A phenylalanine sits beside a glycine on one helix of the target, a DUF86 domain-containing protein from a Thermoprotei archaeon. Our binder, a nanobody, is modelled against this helix and the charged surfaces on either side. Every structure and every change in binding described here is computed rather than measured.

Target sequence: MGVLTSLAGSVEENVKGLEKLLETRGVEGVFTDFIAYNAALHMLQTCVQALIDMAFRVLSSLGEKPPDSYGEAAEALFRLGVLCRESRDKLKSMIGFRNILIHRYLELDHELLREILADKKFRDALKIAKEILEYAYQNGIDP

Starting nanobody: EVQLVESGGGLVQAGGSLRLSCVASGITGDLLDLAWYRQPPGNERDWVATIIFGRVYYADSVKGRFTVSRDNAKNTLYLQMNSLEPEDTATYYCWDNVNEIWGQGTLVTVSS

Predicted complex (target, then binder):
């Protein structure tokens, strides 16, 4: 099993975990349970990190120089035709979200998390992972 | 490299308005996931507003008084500040969520 396939599996596992959490507790139920709240945050962060790792792996396999930032990695994937414009934008926002969680106010974290869960924005991680895998498959990447 | 330059700060009387600008350069792509923070004199930076996932989020302390807008053609983020109070006195900073880059700040002083 290749590295990209394993990382995409991690995205899928965490998206399924988020869906099960929401099915069991609903959006508001996540905010009333400290363990559920932190589990949701952790699963979201793990999805974002897996996507970042997939991006760097593809860029390395294409012989690209390492990007100077995660945002530049997302942009490079778009310029190389790996991601469509919408997926590039969503990946950049996911990176921004990850950075916000590290050093930000609870007020912002709660509003962002609530919307991500209510609108199921975390499902976009699967779409992005699939775009990266499709490209890799078509171009002989992921030994 | 991404660079952020704020402008529009100054002295204004309580109840007045100001419009701040943040001009971004070196950004590739067309969407700006940016934020406004402010640092009152002698205090830590406080979050003001963030644009992310195509939406704008505001701190409770500024909701209804401050509005963020964007001009993609100019790579500029705006902060319209209305009904200013002395407690809004601060250096206002633009922040790029994705690249983790701060601007240099613009000072807003609100007098009674």
């Amino acid at each position: 099993m290749g590295v990209l396939t394993s990382l995409a599996g991690s995205v899928e596992e965490n998206v399924k975990g988020l869906e099960k959490l929401l099915e069991t507790r609903g959006v508001e139920g996540v905010f009333t349970d400290f363990i559920a709240y932190n589990a949701a945050l952790h699963m979201l962060q793990t999805c974002v990190q897996a996507l970042i790792d997939m991006a760097f792996r593809v860029l390395s396999s294409l012989g690209e120089k390492p990007p100077d930032s995660y945002g530049e990695a997302a942009e490079a994937l778009f310029r190389l035709g790996v991601l469509c414009r919408e997926s590039r934008d969503k990946l950049k926002s996911m990176i921004g979200f990850r950075n916000i969680l590290i050093h930000r106010y609870l007020e912002l974290d709660h509003e962002l998390l609530r919307e991500i869960l209510a609108d199921k924005k975390f499902r976009d991680a699967l779409k992005i992972a699939k775009e990266i895998l499709e490209y890799a498959y078509q171009n002989g990447i992921d030994p | 490299e991404v660079q952020l330059v704020e402008s529009g700060g100054g002295l204004v009387q309580a109840g007045g308005s100001l419009r701040l600008s943040c001009v971004a350069s070196g950004i590739t792509g067309d969407l700006l996931d940016l934020a406004w923070y402010r640092q009152p004199p002698g205090n830590e930076r406080d979050w003001v507003a963030t644009i992310i996932f195509g939406r704008v989020y505001y701190a409770d302390s500024v909701k209804g008084r401050f509005t963020v807008s964007r001009d993609n053609a100019k790579n500029t983020l705006y902060l319209q500040m209305n009904s200013l109070e002395p407690e809004d006195t601060a250096t206002y900073y633009c922040w790029d969520n994705v690249n983790e880059i701060w601007g240099q700040g613009t000072l807003v002083t609100v007098s009674s």

Numbering runs sequentially along each chain, not by an antibody scheme. Each design mutates the incumbent, the best binder so far, which at first is the starting nanobody.

## Design 1: position 31

Q: If we make L31M, do we lose predicted affinity?

A: No, it is about the same. The binder's Leu31, in CDR1, only grazes the target's Asp89, and methionine finds no lasting partner. This side chain seems to contribute little, and the incumbent stays.

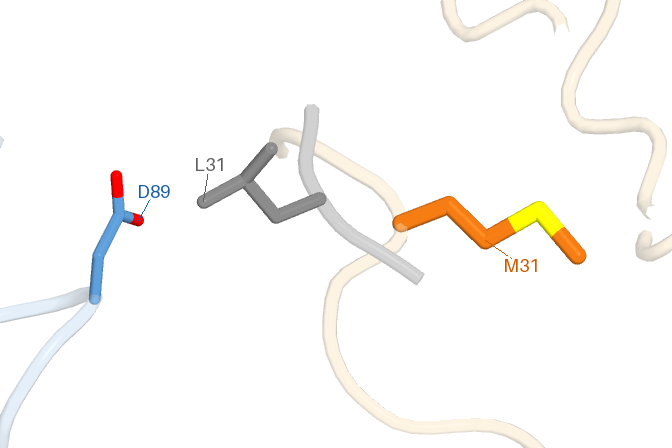
L31M beside the target's Asp89, with the old side chain gray, the new one orange and target residues blue. Only one of the repeated predictions is pictured each time, with dashes for its possible hydrogen bonds; the discussion ignores those that don't recur across predictions.

## Design 2: positions 30 and 100

Q: Suppose D30Y+E100H were present. Would the nanobody be a poorer binder in the model?

A: Yes, a far poorer one, with no reliable placement on the target. The incumbent's Asp30 in CDR1 forms salt bridges with the target's Arg85 and Arg88, while its Glu100 in CDR3 rests against the target's Asn99. Removing both acids may cost favorable charge pairing, but we cannot separate their effects.

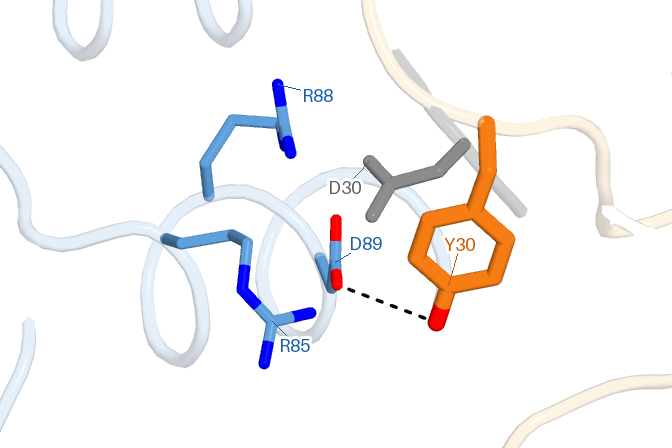
D30Y with the target's Arg85, Arg88 and Asp89.

## Design 3: position 57

Q: Is the Y57E variant predicted to bind less well than the incumbent?

A: Yes, much less well, and it has no convincing bound position. The binder's Tyr57, in CDR2, lies across the target's Leu108, Glu111, Leu112 and Glu115. Glutamate probably fails to cover the leucines and also brings negative charge to an acidic patch.

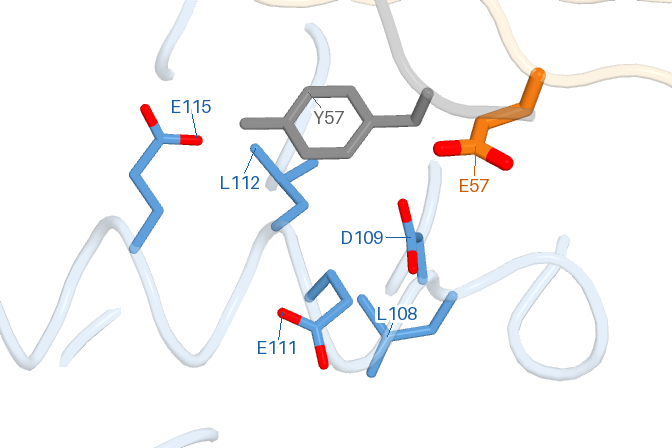
Y57E with the target's Leu108, Asp109, Glu111, Leu112 and Glu115.

## Design 4: position 99

Q: Could you help me understand how N99D affects modelled recognition of the target?

A: Recognition improves. The binder's Asn99, in CDR3, hydrogen bonds to the target's Ser69. Aspartate keeps that bond and adds one to the backbone of Gly71. A carboxylate suits the free backbone NH groups at the start of a helix, which plausibly explains the gain. N99D joins the incumbent.

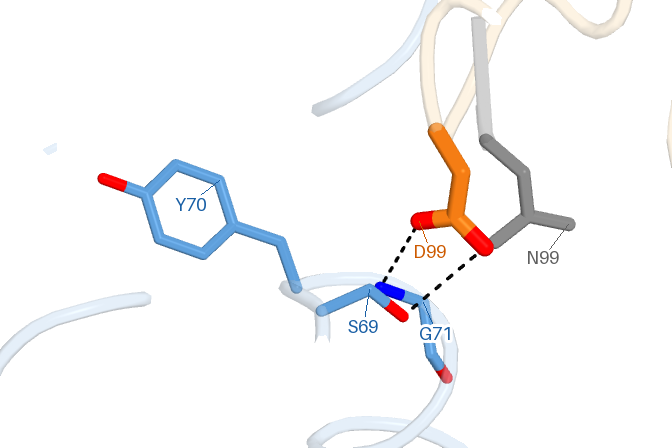
N99D with the target's Ser69, Tyr70 and Gly71.

## Design 5: positions 55 and 57

Q: If we make R55I+Y57H, does predicted affinity drop?

A: Yes, sharply. In CDR2, isoleucine replaces Arg55's salt bridge to the target's Glu115 with simple contact. His57 still touches the target's Leu112 but trades Glu115 for Asp109, and framework Trp47 loses the target's Tyr105 and Leu108. Either the missing charge or the smaller ring could be responsible.

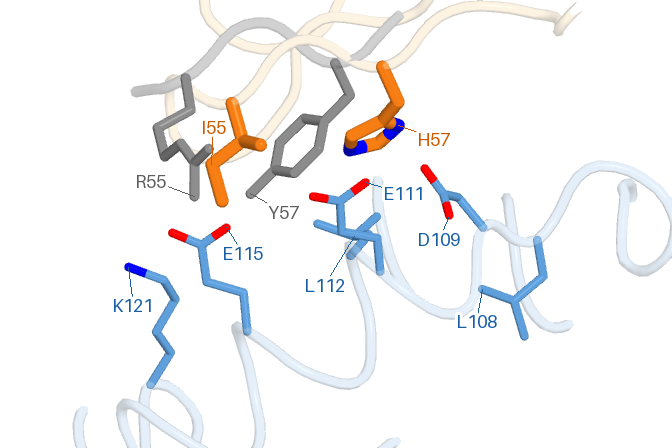
R55I+Y57H with target residues including Asp109, Leu112 and Glu115.

## Design 6: positions 29, 32 and 53

Q: Suppose G29N+L32I+F53M were present. Would we expect a poorer binder?

A: Yes, a much poorer one. The binder's Phe53, in CDR2, nestles among the target's Ser93, Met94, Phe97 and Ile116. Methionine keeps Phe97 and Ile116 and reaches Lys121, but leaves Ser93 and Met94. In CDR1, Asn29 skims the target's Arg85 and Ile32 meets Asp89. A flexible chain may fill the hydrophobic patch less well than a ring, though the other mutations could share the blame.

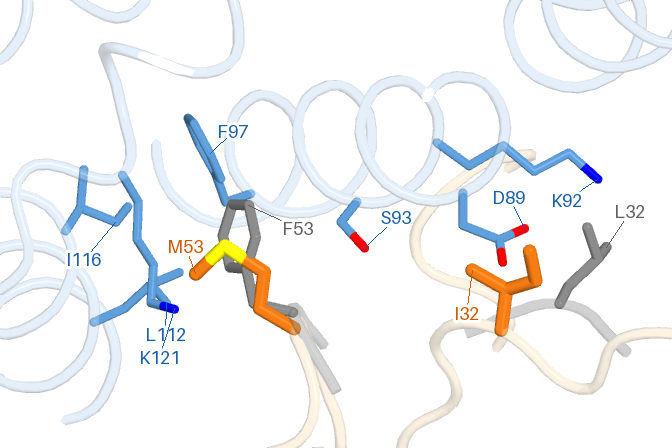
F53M and L32I with target residues including Asp89, Ser93, Phe97 and Ile116.

## Design 7: positions 52 and 58

Q: Does the I52V+Y58L variant bind less well than the incumbent in the model?

A: Yes, less well. The binder's Ile52 covers the target's Ser93, Gly96, Phe97 and Leu112. The shorter valine gives up Gly96 and Phe97 and touches Ile100 instead. Binder position 58 hardly reaches the target with either side chain, so poorer filling at 52 is the likelier cause, though it is not tested alone.

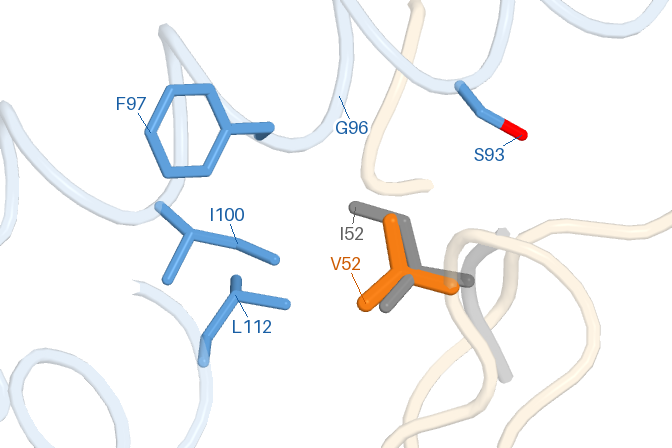
I52V with the target's Ser93, Gly96, Phe97, Ile100 and Leu112.

## Design 8: positions 30, 55 and 100

Q: What does D30E+R55Y+E100K do to predicted recognition?

A: Recognition suffers badly, and no dependable complex emerges. These mutations lengthen the acid facing the target's Arg85 and Arg88, remove the positive partner of its Glu115, and reverse the charge beside its Asn99. Without a trustworthy structure, we cannot tell which matters most.

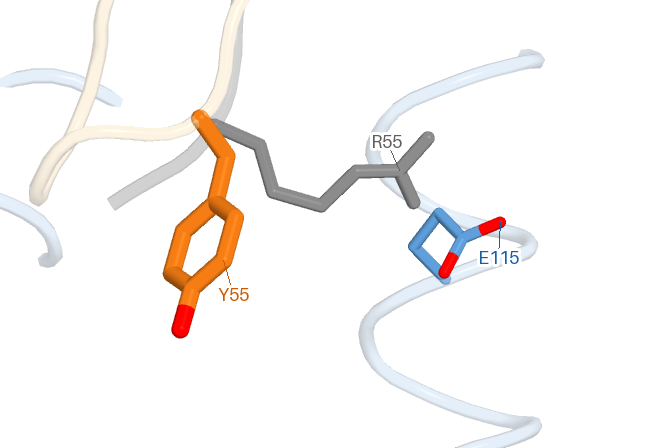
R55Y near the target's Glu115, with the variant laid onto the earlier design's pose.

## Design 9: positions 32 and 53

Q: If we make L32I+F53V, do we lose affinity in the model?

A: Yes, a great deal, and the binder's placement becomes uncertain. Its Leu32 only brushes the target's Lys92, whereas valine at 53 is probably too short to span Met94, Phe97 and Ile116. However, L32I is also present in design 6, so it remains a suspect.

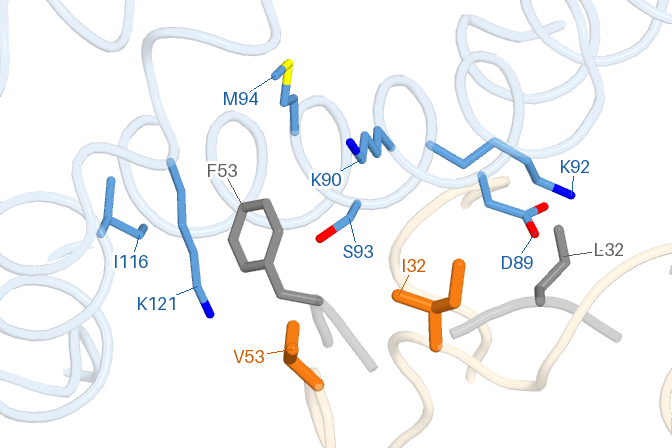
L32I+F53V with target residues including Lys92, Ser93, Met94 and Ile116.

## Design 10: positions 53 and 57

Q: Suppose F53S+Y57F were present. Would the predicted binding be poorer?

A: Yes, far poorer. The binder's Ser53 hydrogen bonds to the target's Ser93 but abandons Met94, Phe97 and Ile116. Phe57 keeps the target's Leu112 and exchanges Glu115 for Glu111. The uncovered hydrophobic patch looks like the larger loss, although the missing tyrosine hydroxyl may count too.

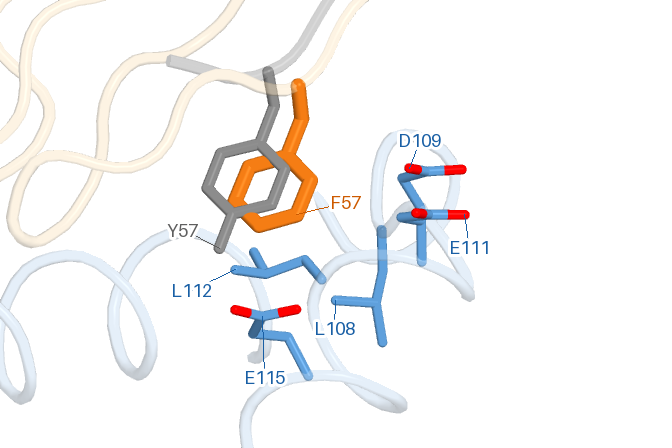
Y57F with target residues including Glu111, Leu112 and Glu115.

## Design 11: position 55

Q: Is the R55S variant expected to bind less well than the incumbent?

A: No, about as well. Serine scarcely reaches the target's Glu115, so the salt bridge disappears at little apparent cost. Exposed ion pairs often earn little because water competes for both charges. This shifts suspicion in design 5 toward Y57H. The incumbent keeps Arg55.

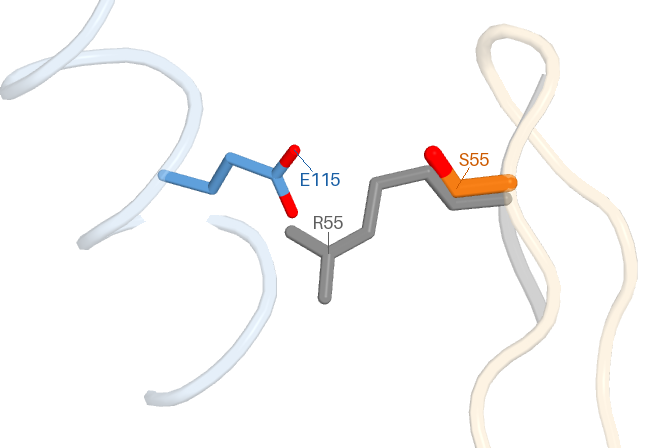
R55S beside the target's Glu115.

## Design 12: position 57

Q: How does Y57T affect recognition in the model?

A: Recognition suffers greatly. Threonine hydrogen bonds to the target's Asp109 but leaves Leu112 and Glu115, and the binder's Tyr37 and Trp47 both lose the target's Tyr105. Together with Y57E, this suggests that a small polar side chain cannot replace the broad ring.

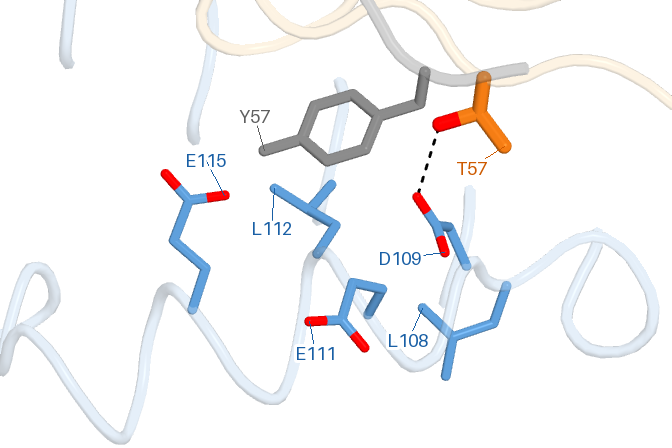
Y57T with target residues including Asp109, Leu112 and Glu115.

## Design 13: position 100

Q: If we make E100Y, does predicted affinity go down?

A: Yes, it falls. The binder's Glu100 leans on the target's Asn99, while tyrosine touches and hydrogen bonds to both Asn99 and His103. These local gains do not explain the result. Elsewhere, the binder's Asp30 loses the target's Arg88 and Phe53 loses its backbone bond to Ser93, so the bulkier ring may unsettle the wider fit.

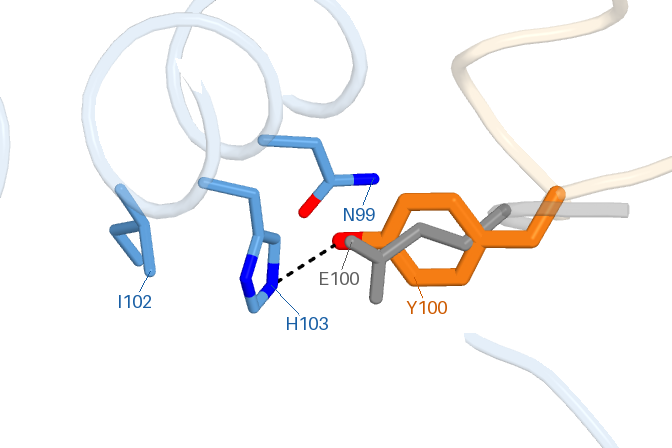
E100Y with the target's Asn99, Ile102 and His103.

## Design 14: positions 29 and 33

Q: Suppose G29S+D33N were present. Would the modelled binder be poorer?

A: No, it is better. In CDR1, Gly29 lightly touches the target's Glu75, whereas serine lies near Arg88, Asp89 and Lys92. Asn33 keeps the hydrogen bond that Asp33 makes to the target's Ser93 and fits more closely against it. Serine may steady the loop, and a neutral amide is cheaper to bury than an acid, but neither effect is isolated. Both mutations join the incumbent.

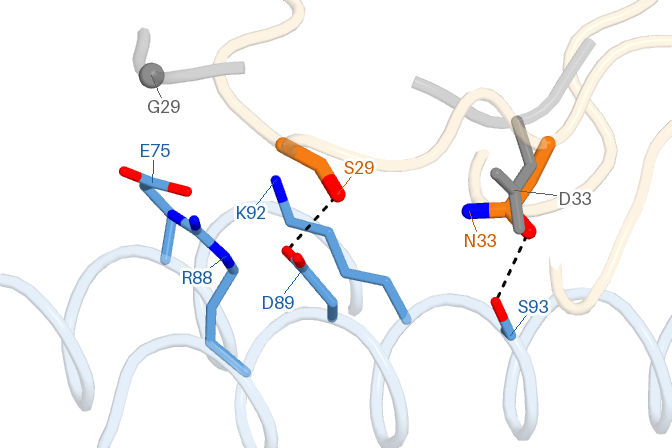
G29S+D33N with the target's Glu75, Arg88, Asp89, Lys92 and Ser93.

## Design 15: positions 30, 95 and 100

Q: Is the D30W+W95Y+E100Q variant computed to bind less well than the incumbent?

A: Yes, less well. Tryptophan at 30 forfeits the salt bridge to the target's Arg85 and a backbone bond to Asp89, and merely grazes Glu75. In CDR3, Tyr95 loses the contact Trp95 makes with the target's His103. Gln100 preserves glutamate's contacts with Asn99 and His103, which points toward the other two mutations.

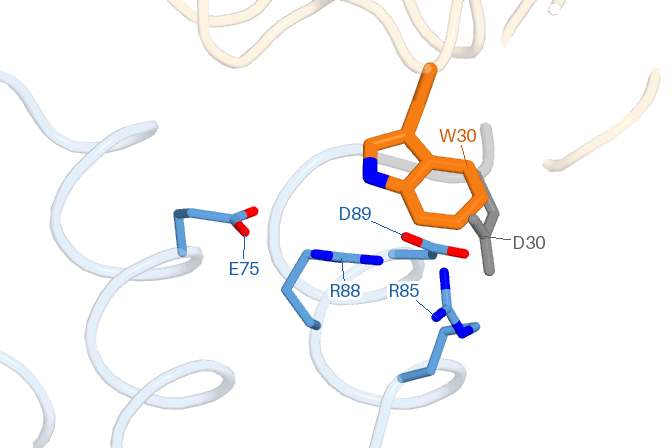
D30W with the target's Glu75, Arg85, Arg88 and Asp89, the old binder laid onto the new pose.

## Design 16: positions 31, 56 and 97

Q: Could you explain the effect of L31D+V56I+N97L on predicted recognition?

A: Recognition improves. In CDR3, Leu97 touches the target's Gly96 and Ile100 and bonds through its backbone to Asn99, just as Asn97 does. Leucine may suit that nonpolar surface better. Binder position 56 has no stable target contact before or after, and Asp31 sits near the like-charged target Asp89. Framework Tyr37 and Trp47 shift toward the target's Glu107 and Asp109. No single mutation can be credited, and all three are carried forward.

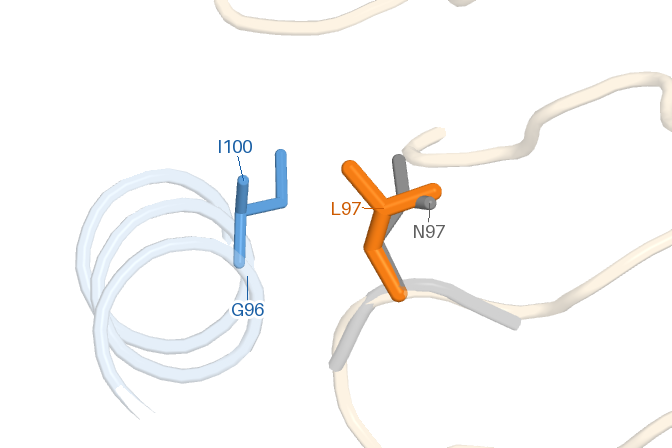
N97L with the target's Gly96 and Ile100.

## Design 17: positions 55 and 100

Q: If we make R55S+E100R, is affinity predicted to fall?

A: Yes, steeply, and the binder docks differently. The incumbent's Arg55 now pairs with the target's Glu115 and Asp119, but Ser55 ends up near Lys130 and Glu134. Arg100 leaves the target's Asn99 and His103 for a salt bridge with Glu13. Since R55S alone is tolerated in an earlier background, the charge reversal at 100 is the stronger suspect.

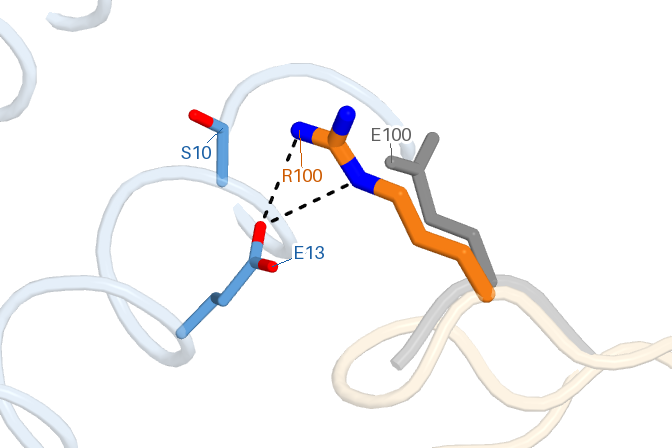
E100R with the target's Ser10 and Glu13, the old binder laid onto the new pose.

## Design 18: positions 29 and 33

Q: Suppose S29A+N33D were present. Would we predict a poorer binder?

A: Yes, a far poorer one. Ala29 keeps serine's contact with the target's Lys92 but loses Arg88. Asp33 meets the target's Ser93 much as asparagine does, and the binder's Tyr37 loses the target's Glu107. These modest shifts do not fully explain so large a drop, but the result agrees with design 14 in favoring Ser29 and Asn33 as a pair.

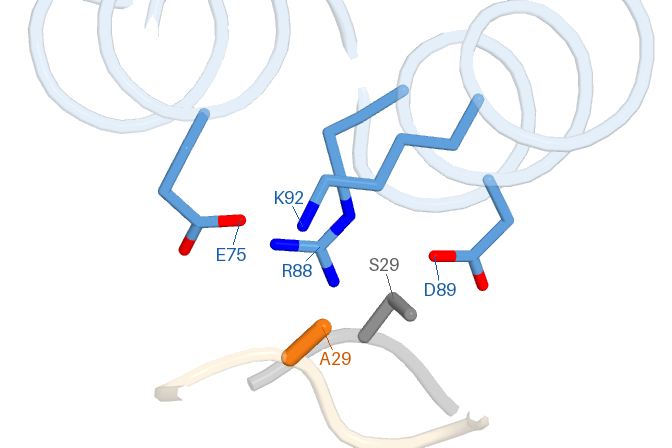
S29A with the target's Glu75, Arg88, Asp89 and Lys92.

## The overall best

Design 16 is the best, carrying G29S+L31D+D33N+V56I+N97L+N99D. It is predicted to bind far better than the starting nanobody, and its interface is modelled with confidence.

Final sequence: EVQLVESGGGLVQAGGSLRLSCVASGITSDDLNLAWYRQPPGNERDWVATIIFGRIYYADSVKGRFTVSRDNAKNTLYLQMNSLEPEDTATYYCWDLVDEIWGQGTLVTVSS

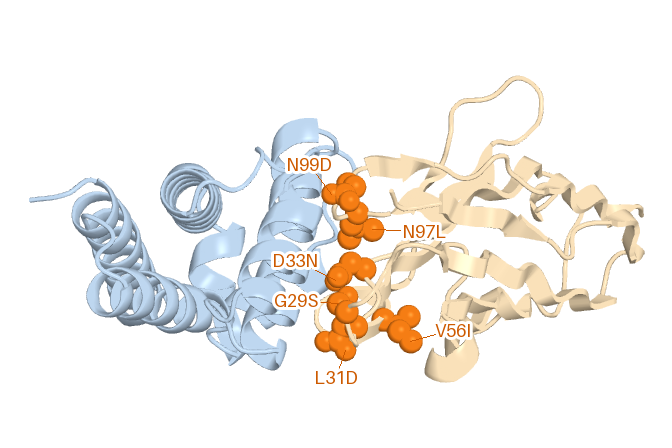
The whole final complex, with the target pale blue, the binder pale orange and side chains that differ from the start as orange spheres.

## What this target wants

The predictions favor a hydrophobic center. The binder's Ile52 and Phe53 cover the target's surface around Met94, Gly96, Phe97 and Ile116, while Tyr57 lies over Leu112 and the neighboring glutamates. Every design that shrinks one of these side chains fares worse, although only position 57 is tested alone. Leu97, part of a successful combination, extends this cover to the target's Ile100.

Around that center, the predictions favor well-placed polar groups. The clearest is the binder's Asp99, facing the target's Ser69 and the Gly71 backbone. Ser29 and Asn33 are favored together along the target's Arg88, Lys92 and Ser93, and Asp30 appears worth keeping opposite Arg85. Binder positions 31 and 55 seem more forgiving.

The predictions argue against an acid or small polar residue at binder position 57 and against tyrosine at 100. Basic residues at 100 also look risky, though they appear only alongside other mutations. An added hydrogen bond is no guarantee of better predicted binding when the fit elsewhere is disturbed.